Scientist: A leucine lies exposed on a target helix, amid polar and charged neighbors. It belongs to a SAV-6107-like HEPN domain-containing protein from Gemmatimonadota, and we start with a 78-residue minibinder against it.

Target: MPKSKRPAAITGDNPVIETPRTQADRMFRAAQECARQRQRYARLVDHGAHEDEQQGALRVACICDEVLVSSARSYEAVAANASSHRDEEWWHKANALWHAVREYNRRHQGCDQGSRRFTDHSPTRLGELAMEYDLEASALLALQHAVSAYRKVVPDAELDLGGAARVA

Starting binder: MSKEQRKKYIKEQKQLIKEQLEKIEKAEKQVDQLLKNAKEEGIWDEDLEETAEDFVNLMKRWAQIFKDALEELEKMEQ

The two are predicted to dock like this:
């Protein structure tokens, strides 16, 4: 009697679904890249880089945001049926990462804001802007923290990114 | 706007700025503690340190903006 964990009939009834671990690893990689590209954009702004360079970096960061949104949805779709992994450390770190991704995505809506002159605003308006920027920056820091925590448990050599590289 | 209403408005705006400066100070201390905890937990890495550094630099820029705004309000009281 074979010791198969997935009967063929169940697999044959559904489209190919990547494993929860593959989806977690893809979300991790997307989050890691997103945080890196947001840092790059922020540093270009801080150093007063040429407007074309800033806009290019922002466009890349927004693309990374879109990939991250998609990866988080894919993870969510498989995570509901993956409670059998609840004793595994990567599962807990992946769920923490997923929550950080959701908060980050919520705060980074409208990726094309561009530079603003802060000195043209009243103190009340400055307070509102500072709160928005603080929430965005805090969400990015929390995202990076969750990325670093996942990486501690799942080193780069153990990542399983699946067949995403096979088909465009 | 009466002179009394203008004095009250300026006082309220100064208080708002001071509250923002206090929040910034707390945020910087929280980031320091986050990095310390991360090193103790073994999850510190260069990406985390760089992200935290960028956060602190952002807070410093906002602190300067608020300090400048406070100076302008103090001039208006003269």
């Amino acid at each position: 009697m074979p010791k198969s964990k997935r009967p063929a009939a169940i697999t044959g009834d559904n489209p190919v679904i990547e494993t929860p671990r593959t989806q977690a690893d893809r979300m991790f990689r997307a989050a890691q890249e997103c945080a890196r590209q947001r840092q790059r954009y922020a540093r270009l702004v801080d150093h007063g880089a040429h407007e074309d360079e800033q806009q290019g970096a922002l466009r890349v960061a927004c693309i990374c945001d879109e990939v991250l949104v998609s990866s988080a949805r894919s993870y969510e779709a498989v995570a509901a049926n993956a409670s059998s992994h609840r004793d595994e450390e990567w599962w807990h770190k992946a769920n923490a990462l997923w929550h950080a991704v959701r908060e980050y995505n919520r705060r980074h809506q409208g990726c094309d804001q561009g530079s603003r002159r802060f000195t043209d605003h009243s103190p009340t308006r400055l307070g509102e802007l500072a709160m928005e920027y603080d929430l965005e920056a805090s969400a990015l820091l929390a995202l990076q923290h969750a990325v670093s925590a996942y990486r501690k448990v799942v080193p780069d050599a153990e990542l399983d990114l699946g067949g995403a590289a096979r088909v465009a | 706007m009466s002179k009394e209403q203008r004095k009250k408005y300026i006082k309220e705006q100064k208080q708002l700025i001071k509250e923002q400066l206090e929040k910034i100070e707390k945020a910087e201390k929280q980031v320091d503690q986050l990095l310390k905890n991360a090193k103790e937990e073994g999850i510190w890495d260069e990406d985390l340190e760089e992200t935290a550094e960028d956060f602190v630099n952002l807070m410093k820029r906002w602190a300067q903006i608020f300090k400048d705004a406070l100076e302008e309000l103090e001039k208006m009281e003269q």

Colleague: That is the target's Leu141, which both binder helices touch. All the structures and binding effects here come from computation, not measurement. Each step is compared with the reference, the best design so far.

Scientist: The first step puts glutamine in place of the binder's Glu50 and phenylalanine in place of Arg61. The old residues lie against the target's Arg43 and pair with its Asp46, respectively.

Colleague: This is predicted to bind much worse. The binder shifts position, with Phe61 against the target's His99 and Ala100 and Gln50 making no lasting contact. Losing charges that complement the target may unseat it, though neither change is isolated.

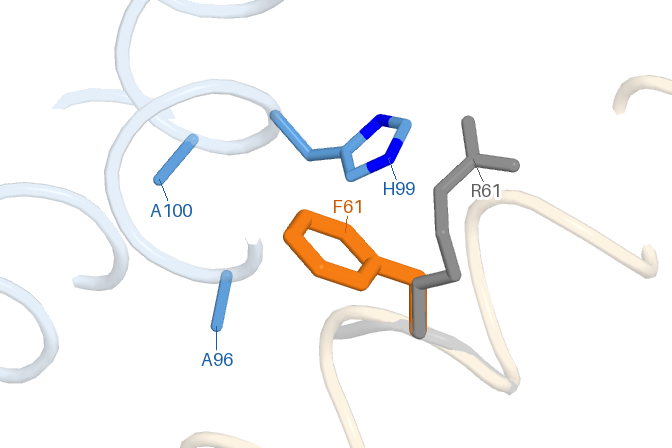
Phenylalanine in place of Arg61 near target His99 and Ala100, with the old binder overlaid on the new pose (old side chain gray, new orange, target blue). Dashes in these pictures mark polar contacts in a single prediction; a bond that most other predictions lack is treated as absent in the text.

Scientist: What about leucine in place of Phe55 and isoleucine in place of Leu58? Phe55 covers the target's Ala137, Ser138 and Leu141, and Leu58 meets its Tyr133.

Colleague: The pair is computed to be strongly unfavorable. Ile58 keeps Tyr133, but Leu55 misses Ser138, and the binder's Met59 leaves the target's Asp134. Leucine may cover too little of this surface.

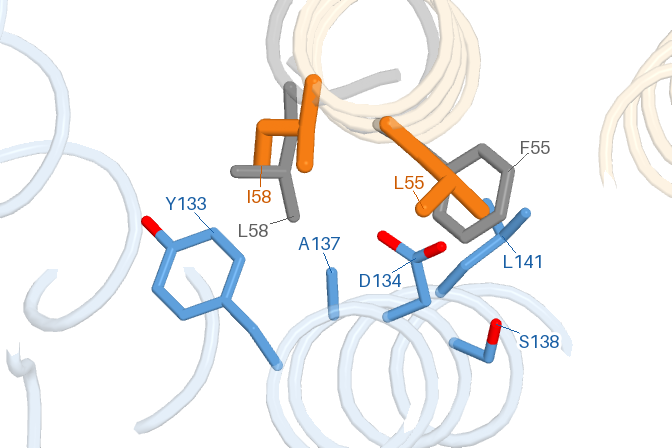
Leucine in place of Phe55 and isoleucine in place of Leu58, with target Tyr133, Ala137, Ser138 and Leu141.

Scientist: And glycine in place of Thr51, which hydrogen-bonds to the target's Gln39 and nestles against Leu140, Leu141 and Gln144?

Colleague: That is predicted to bind far worse. Gly51 only grazes Gln39 and Leu141. It probably leaves a hollow, and glycine also tends to destabilize helices.

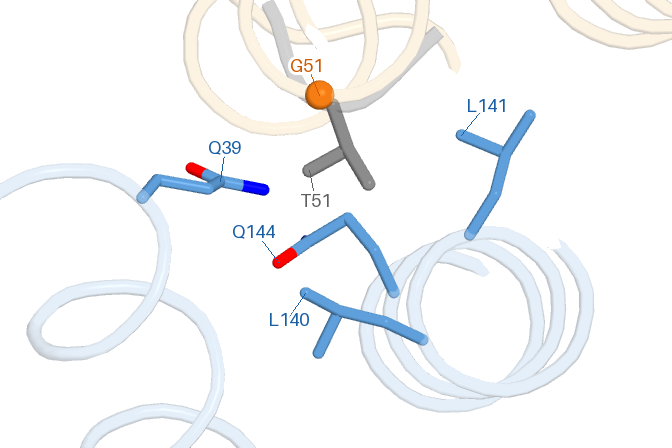
Glycine in place of Thr51, with target Gln39, Leu140, Leu141 and Gln144.

Scientist: Suppose we put isoleucine in place of Phe55, over the target's Ala137, Ser138 and Leu141.

Colleague: Alone, that change is computed to be highly unfavorable. Ile55 misses Ser138, while the binder's Thr51 and Met59 lose the target's Leu140 and Asp134, respectively. Being hydrophobic seems insufficient here without the ring's breadth.

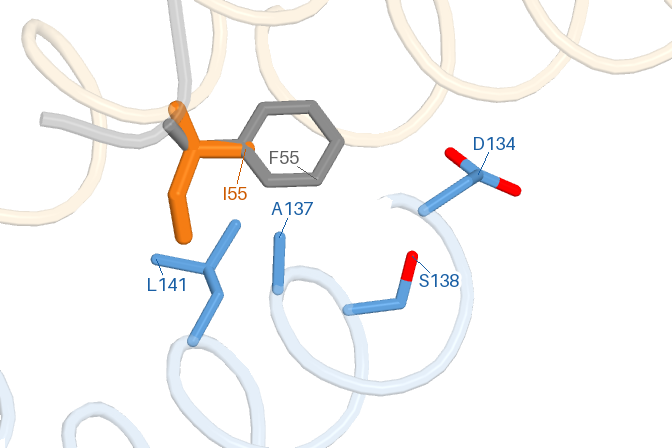
Isoleucine in place of Phe55, with target Asp134, Ala137, Ser138 and Leu141.

Scientist: Next is aspartate in place of Thr51, by the target's Gln39, Leu140 and Leu141, with glutamate in place of Ala69, which has no regular contact.

Colleague: The variant is predicted to bind much worse, and it cannot be placed reliably. Burying a charge against leucines would be costly, but Glu69 may contribute.

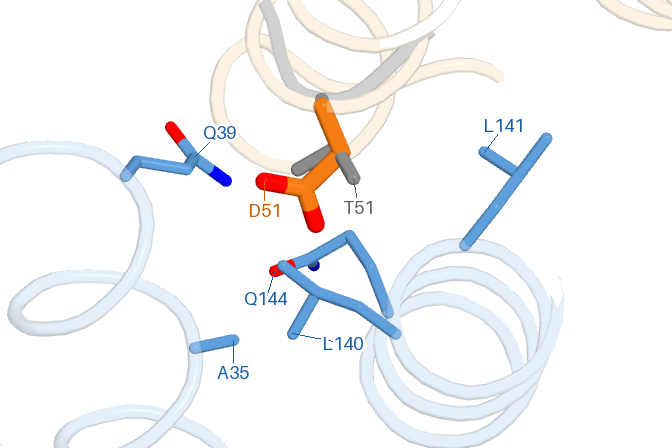
Aspartate in place of Thr51, overlaid on the earlier pose, with target Gln39, Leu140 and Leu141.

Scientist: How about valine in place of Gly42, which brushes the target's Lys152, and tyrosine in place of Phe55, on its Ala137, Ser138 and Leu141?

Colleague: Together they are computed to be very unfavorable, and no dependable pose emerges. Loop glycines often adopt backbone angles that valine resists, but this step cannot separate the changes.

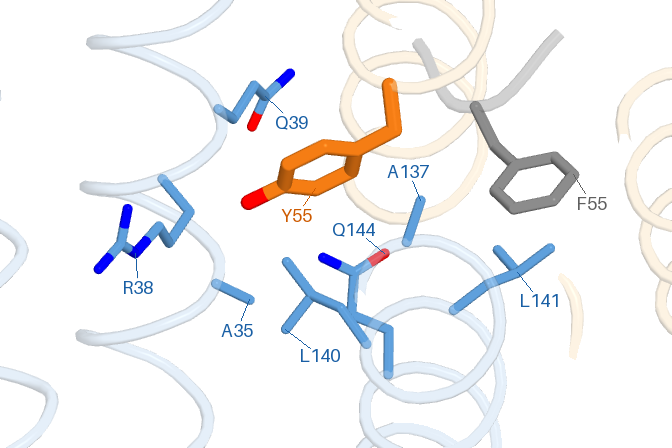
Tyrosine in place of Phe55, with target Gln39, Ala137, Leu140 and Leu141.

Scientist: Then serine in place of Asp54, which forms a salt bridge with the target's Arg43?

Colleague: It is predicted to bind better, and becomes the reference. Ser54 has no persistent contact, so the contacts don't explain the gain. Perhaps it relieves crowding among the binder's acidic residues around Arg43.

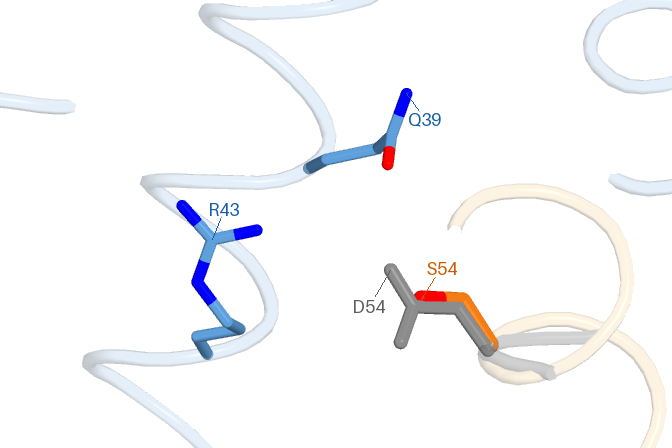
Serine in place of Asp54, with target Gln39 and Arg43.

Scientist: With Ser54 kept, we have arginine in place of Asp47 and valine in place of Leu48. Asp47 pairs with the target's Arg36 and touches Gln144, while Leu48 rests on Gln144 and His145.

Colleague: This is computed to be strongly unfavorable, leaving the binder's position uncertain. Arg47 could repel Arg36, and the shorter valine could loosen the packing.

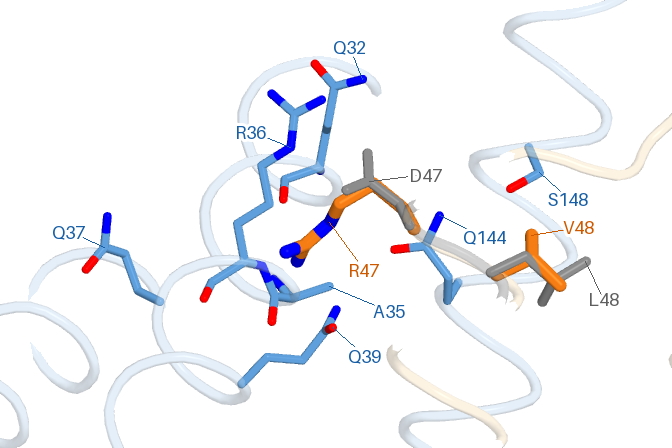
Arginine in place of Asp47 and valine in place of Leu48, overlaid on the earlier pose, with target Arg36 and Gln144.

Scientist: What does methionine in place of Val31 do? The valine only just reaches the target's Leu141.

Colleague: The design is predicted to bind far worse. Met31 does settle against Leu141, but the binder's Phe55 loses that leucine, and Leu58 loses the target's Tyr133. The longer side chain seems to displace more useful contacts.

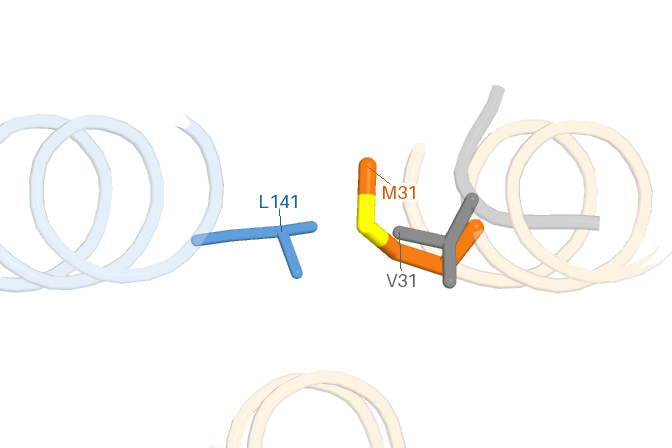
Methionine in place of Val31, with target Leu141.

Scientist: And arginine in place of Asp45, the loop residue hydrogen-bonded to the target's Ser148?

Colleague: That change is computed to be highly unfavorable, and gives no trustworthy pose. The target's nearby Arg151 probably repels the new positive charge.

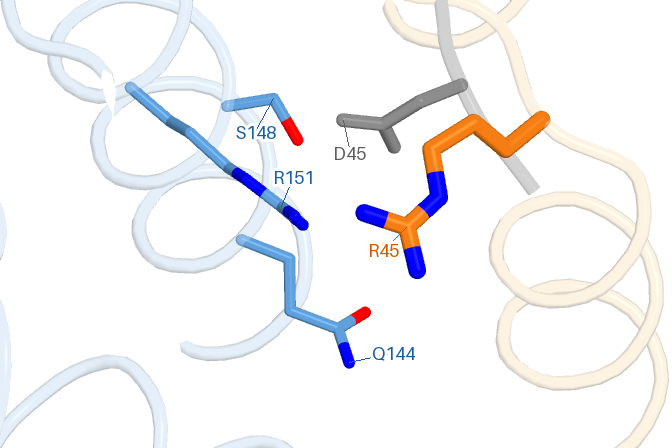
Arginine in place of Asp45, with target Gln144, Ser148 and Arg151.

Scientist: Consider tyrosine in place of Asp45, bonded to the target's Ser148, with tryptophan in place of Leu58, against its Tyr133.

Colleague: The combination is predicted to bind much worse. Its placement is unresolved, so I can only suspect that one ring or both are too bulky, or that the acid is missed.

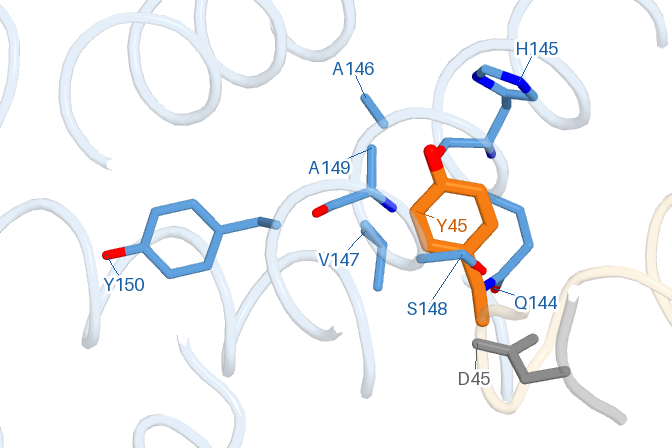
Tyrosine in place of Asp45, overlaid on the earlier pose, with target Gln144, His145 and Ser148.

Scientist: What of glutamate in place of Asp45, again at the target's Ser148, and valine in place of Phe55, on its Ala137, Ser138 and Leu141?

Colleague: This one is predicted to bind worse. Glu45 hydrogen-bonds to Ser148 and Gln144 and pairs with Arg151, but Val55 retains only Ala137. The binder's Glu50 and Met59 also lose the target's Arg43 and Asp134, respectively. Losing the ring may outweigh the new polar contacts.

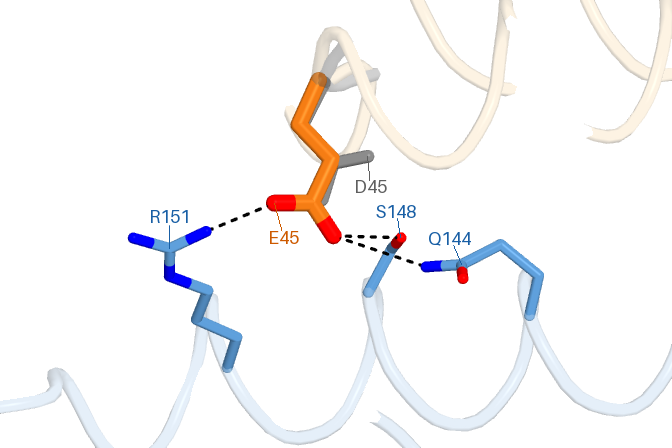
Glutamate in place of Asp45, with target Gln144, Ser148 and Arg151.

Scientist: Now valine in place of Thr51 and tyrosine in place of Phe55. Thr51 bonds to the target's Gln39 beside Leu140, Leu141 and Gln144, and Phe55 spans its Ala137, Ser138 and Leu141.

Colleague: The pair is computed to be favorable, and both join the reference. Val51 gives up the hydrogen bond but fills the same niche, plausibly suiting the leucines. Tyr55 keeps the ring's contacts and hydrogen-bonds to the target's Asp134. Neither earns sole credit, though tyrosine's fit here casts suspicion on Val42 in the earlier pairing.

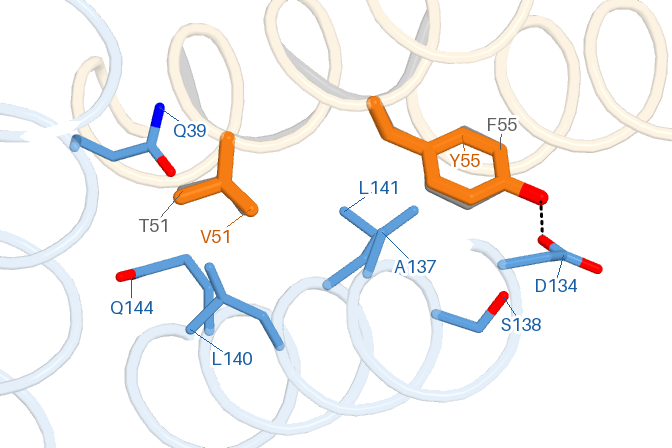
Valine in place of Thr51 and tyrosine in place of Phe55, with target Gln39, Asp134, Leu140 and Leu141.

Scientist: Take tryptophan in place of Leu48, on the target's Gln144 and His145, and glutamine in place of Glu50, which touches its Gln39 and pairs with Arg43.

Colleague: That is predicted to bind far worse, without a convincing pose. Tryptophan may not fit, and glutamine cannot keep the salt bridge.

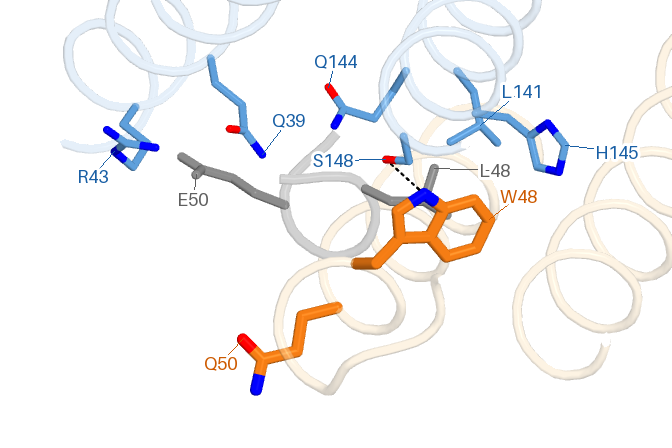
Tryptophan in place of Leu48 and glutamine in place of Glu50, with target Gln39, Arg43, Gln144 and His145.

Scientist: And glutamate in place of Gln13, with alanine in place of Tyr55? Gln13 touches the target's Pro123 and hydrogen-bonds to Thr124. Tyr55 reaches its Asp134, Ala137, Ser138 and Leu141.

Colleague: These are computed to be very unfavorable. Glu13 keeps only Pro123, and Ala55 merely skims Ala137. The binder's Val31 gains the target's Leu141, but Met59 loses Asp134. The missing ring is a likely cause, and the lost Thr124 bonds may add to it.

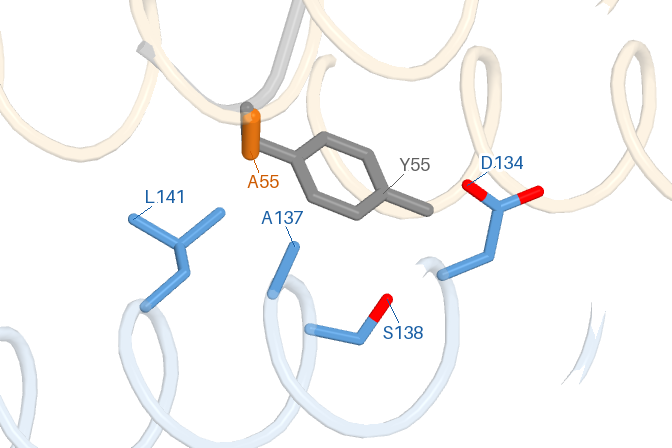
Alanine in place of Tyr55, with target Asp134, Ala137, Ser138 and Leu141.

Scientist: How does tyrosine in place of Met59 fare? The methionine leans on the target's Asp134.

Colleague: It is predicted to bind worse. Tyr59 keeps that contact and adds a hydrogen bond to Asp134, so the contacts offer no clear reason. A rigid ring may fit less easily than flexible methionine.

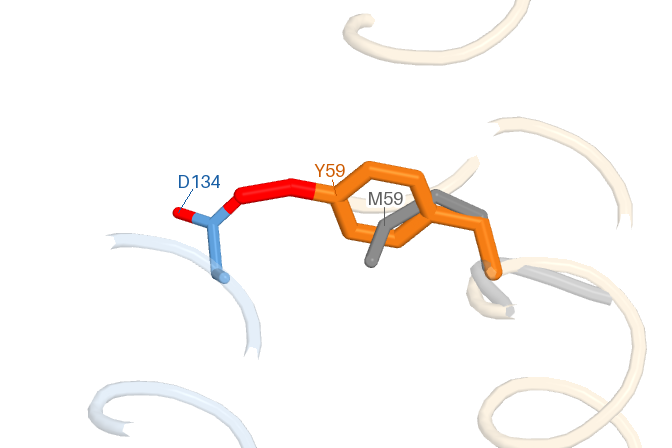
Tyrosine in place of Met59, with target Asp134.

Scientist: What about phenylalanine in place of Gln13, at the target's Pro123 and Thr124, and arginine in place of Leu58, on its Tyr133?

Colleague: This is predicted to bind better, so both changes carry forward. Phe13 lies on the target's Pro123 and Leu126, the binder's Tyr9 and Glu12 also reach Pro123, and Arg58 hardly meets Tyr133. The Thr124 bonds go, as do the binder's contacts from Ile17 to Pro123, Tyr55 to Asp134 and Trp62 to Leu126. Aromatic packing around the proline may compensate, but neither change is isolated.

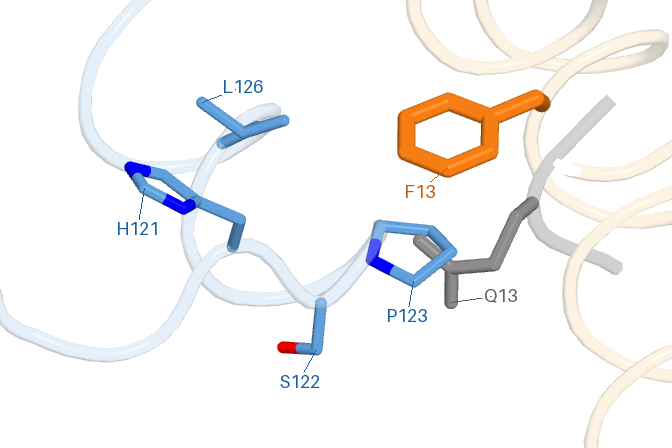
Phenylalanine in place of Gln13, with the old binder overlaid on the new pose, near target Ser122, Pro123 and Leu126.

Scientist: Then tyrosine in place of Leu34, on the target's Leu141 and His145, and methionine in place of Ile43, along its His145, Ser148, Ala149 and Lys152?

Colleague: The pair is computed to be strongly unfavorable. Tyr34 keeps its partners and hydrogen-bonds to His145, while Met43 loses that histidine. The original aliphatic shapes may fit around it more snugly.

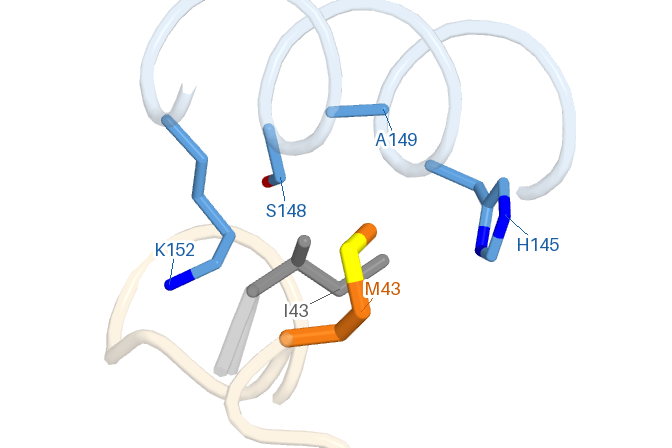
Methionine in place of Ile43, with target His145, Ser148, Ala149 and Lys152.

Scientist: Which design is best overall?

Colleague: The one carrying Phe13, Val51, Ser54, Tyr55 and Arg58. It is predicted to bind far better than the start, with a confidently modelled interface in which Ser54 now hydrogen-bonds to the target's Gln39.

Final binder: MSKEQRKKYIKEFKQLIKEQLEKIEKAEKQVDQLLKNAKEEGIWDEDLEEVAESYVNRMKRWAQIFKDALEELEKMEQ

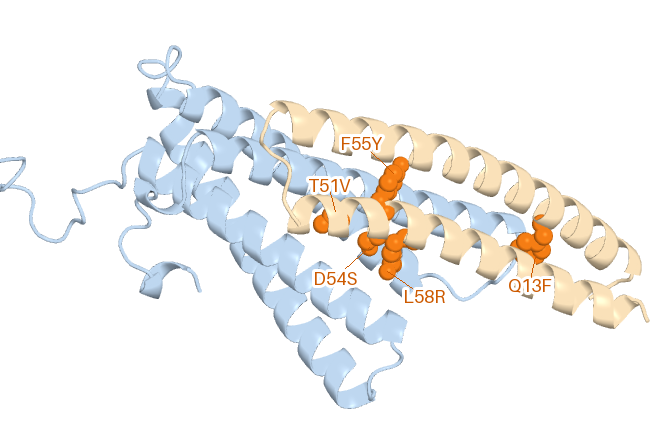
The final complex, target pale blue and binder pale orange, with side chains that differ from the start as orange spheres.

Scientist: So what does this target want from a binder?

Colleague: The predictions favor an aromatic ring at binder position 55, over the target's Ala137, Ser138 and Leu141, and a compact side chain such as valine at 51, against its Leu140 and Leu141. The binder's Leu34, Ile43 and Leu48 surround the target's His145, while Phe13, Trp62 and Phe66 cover the stretch from Pro123 to Tyr133, though their individual roles are untested.

At the rim, the favored design keeps acids at 45, 47 and 50, facing the target's Arg151, Arg36 and Arg43, and arginine at 61, facing its Asp46. Position 54, however, does better with serine than aspartate. The predictions argue against shrinking 55, emptying 51, putting arginine at 45, or adding bulk at 31 or 59, even when that brings a new contact.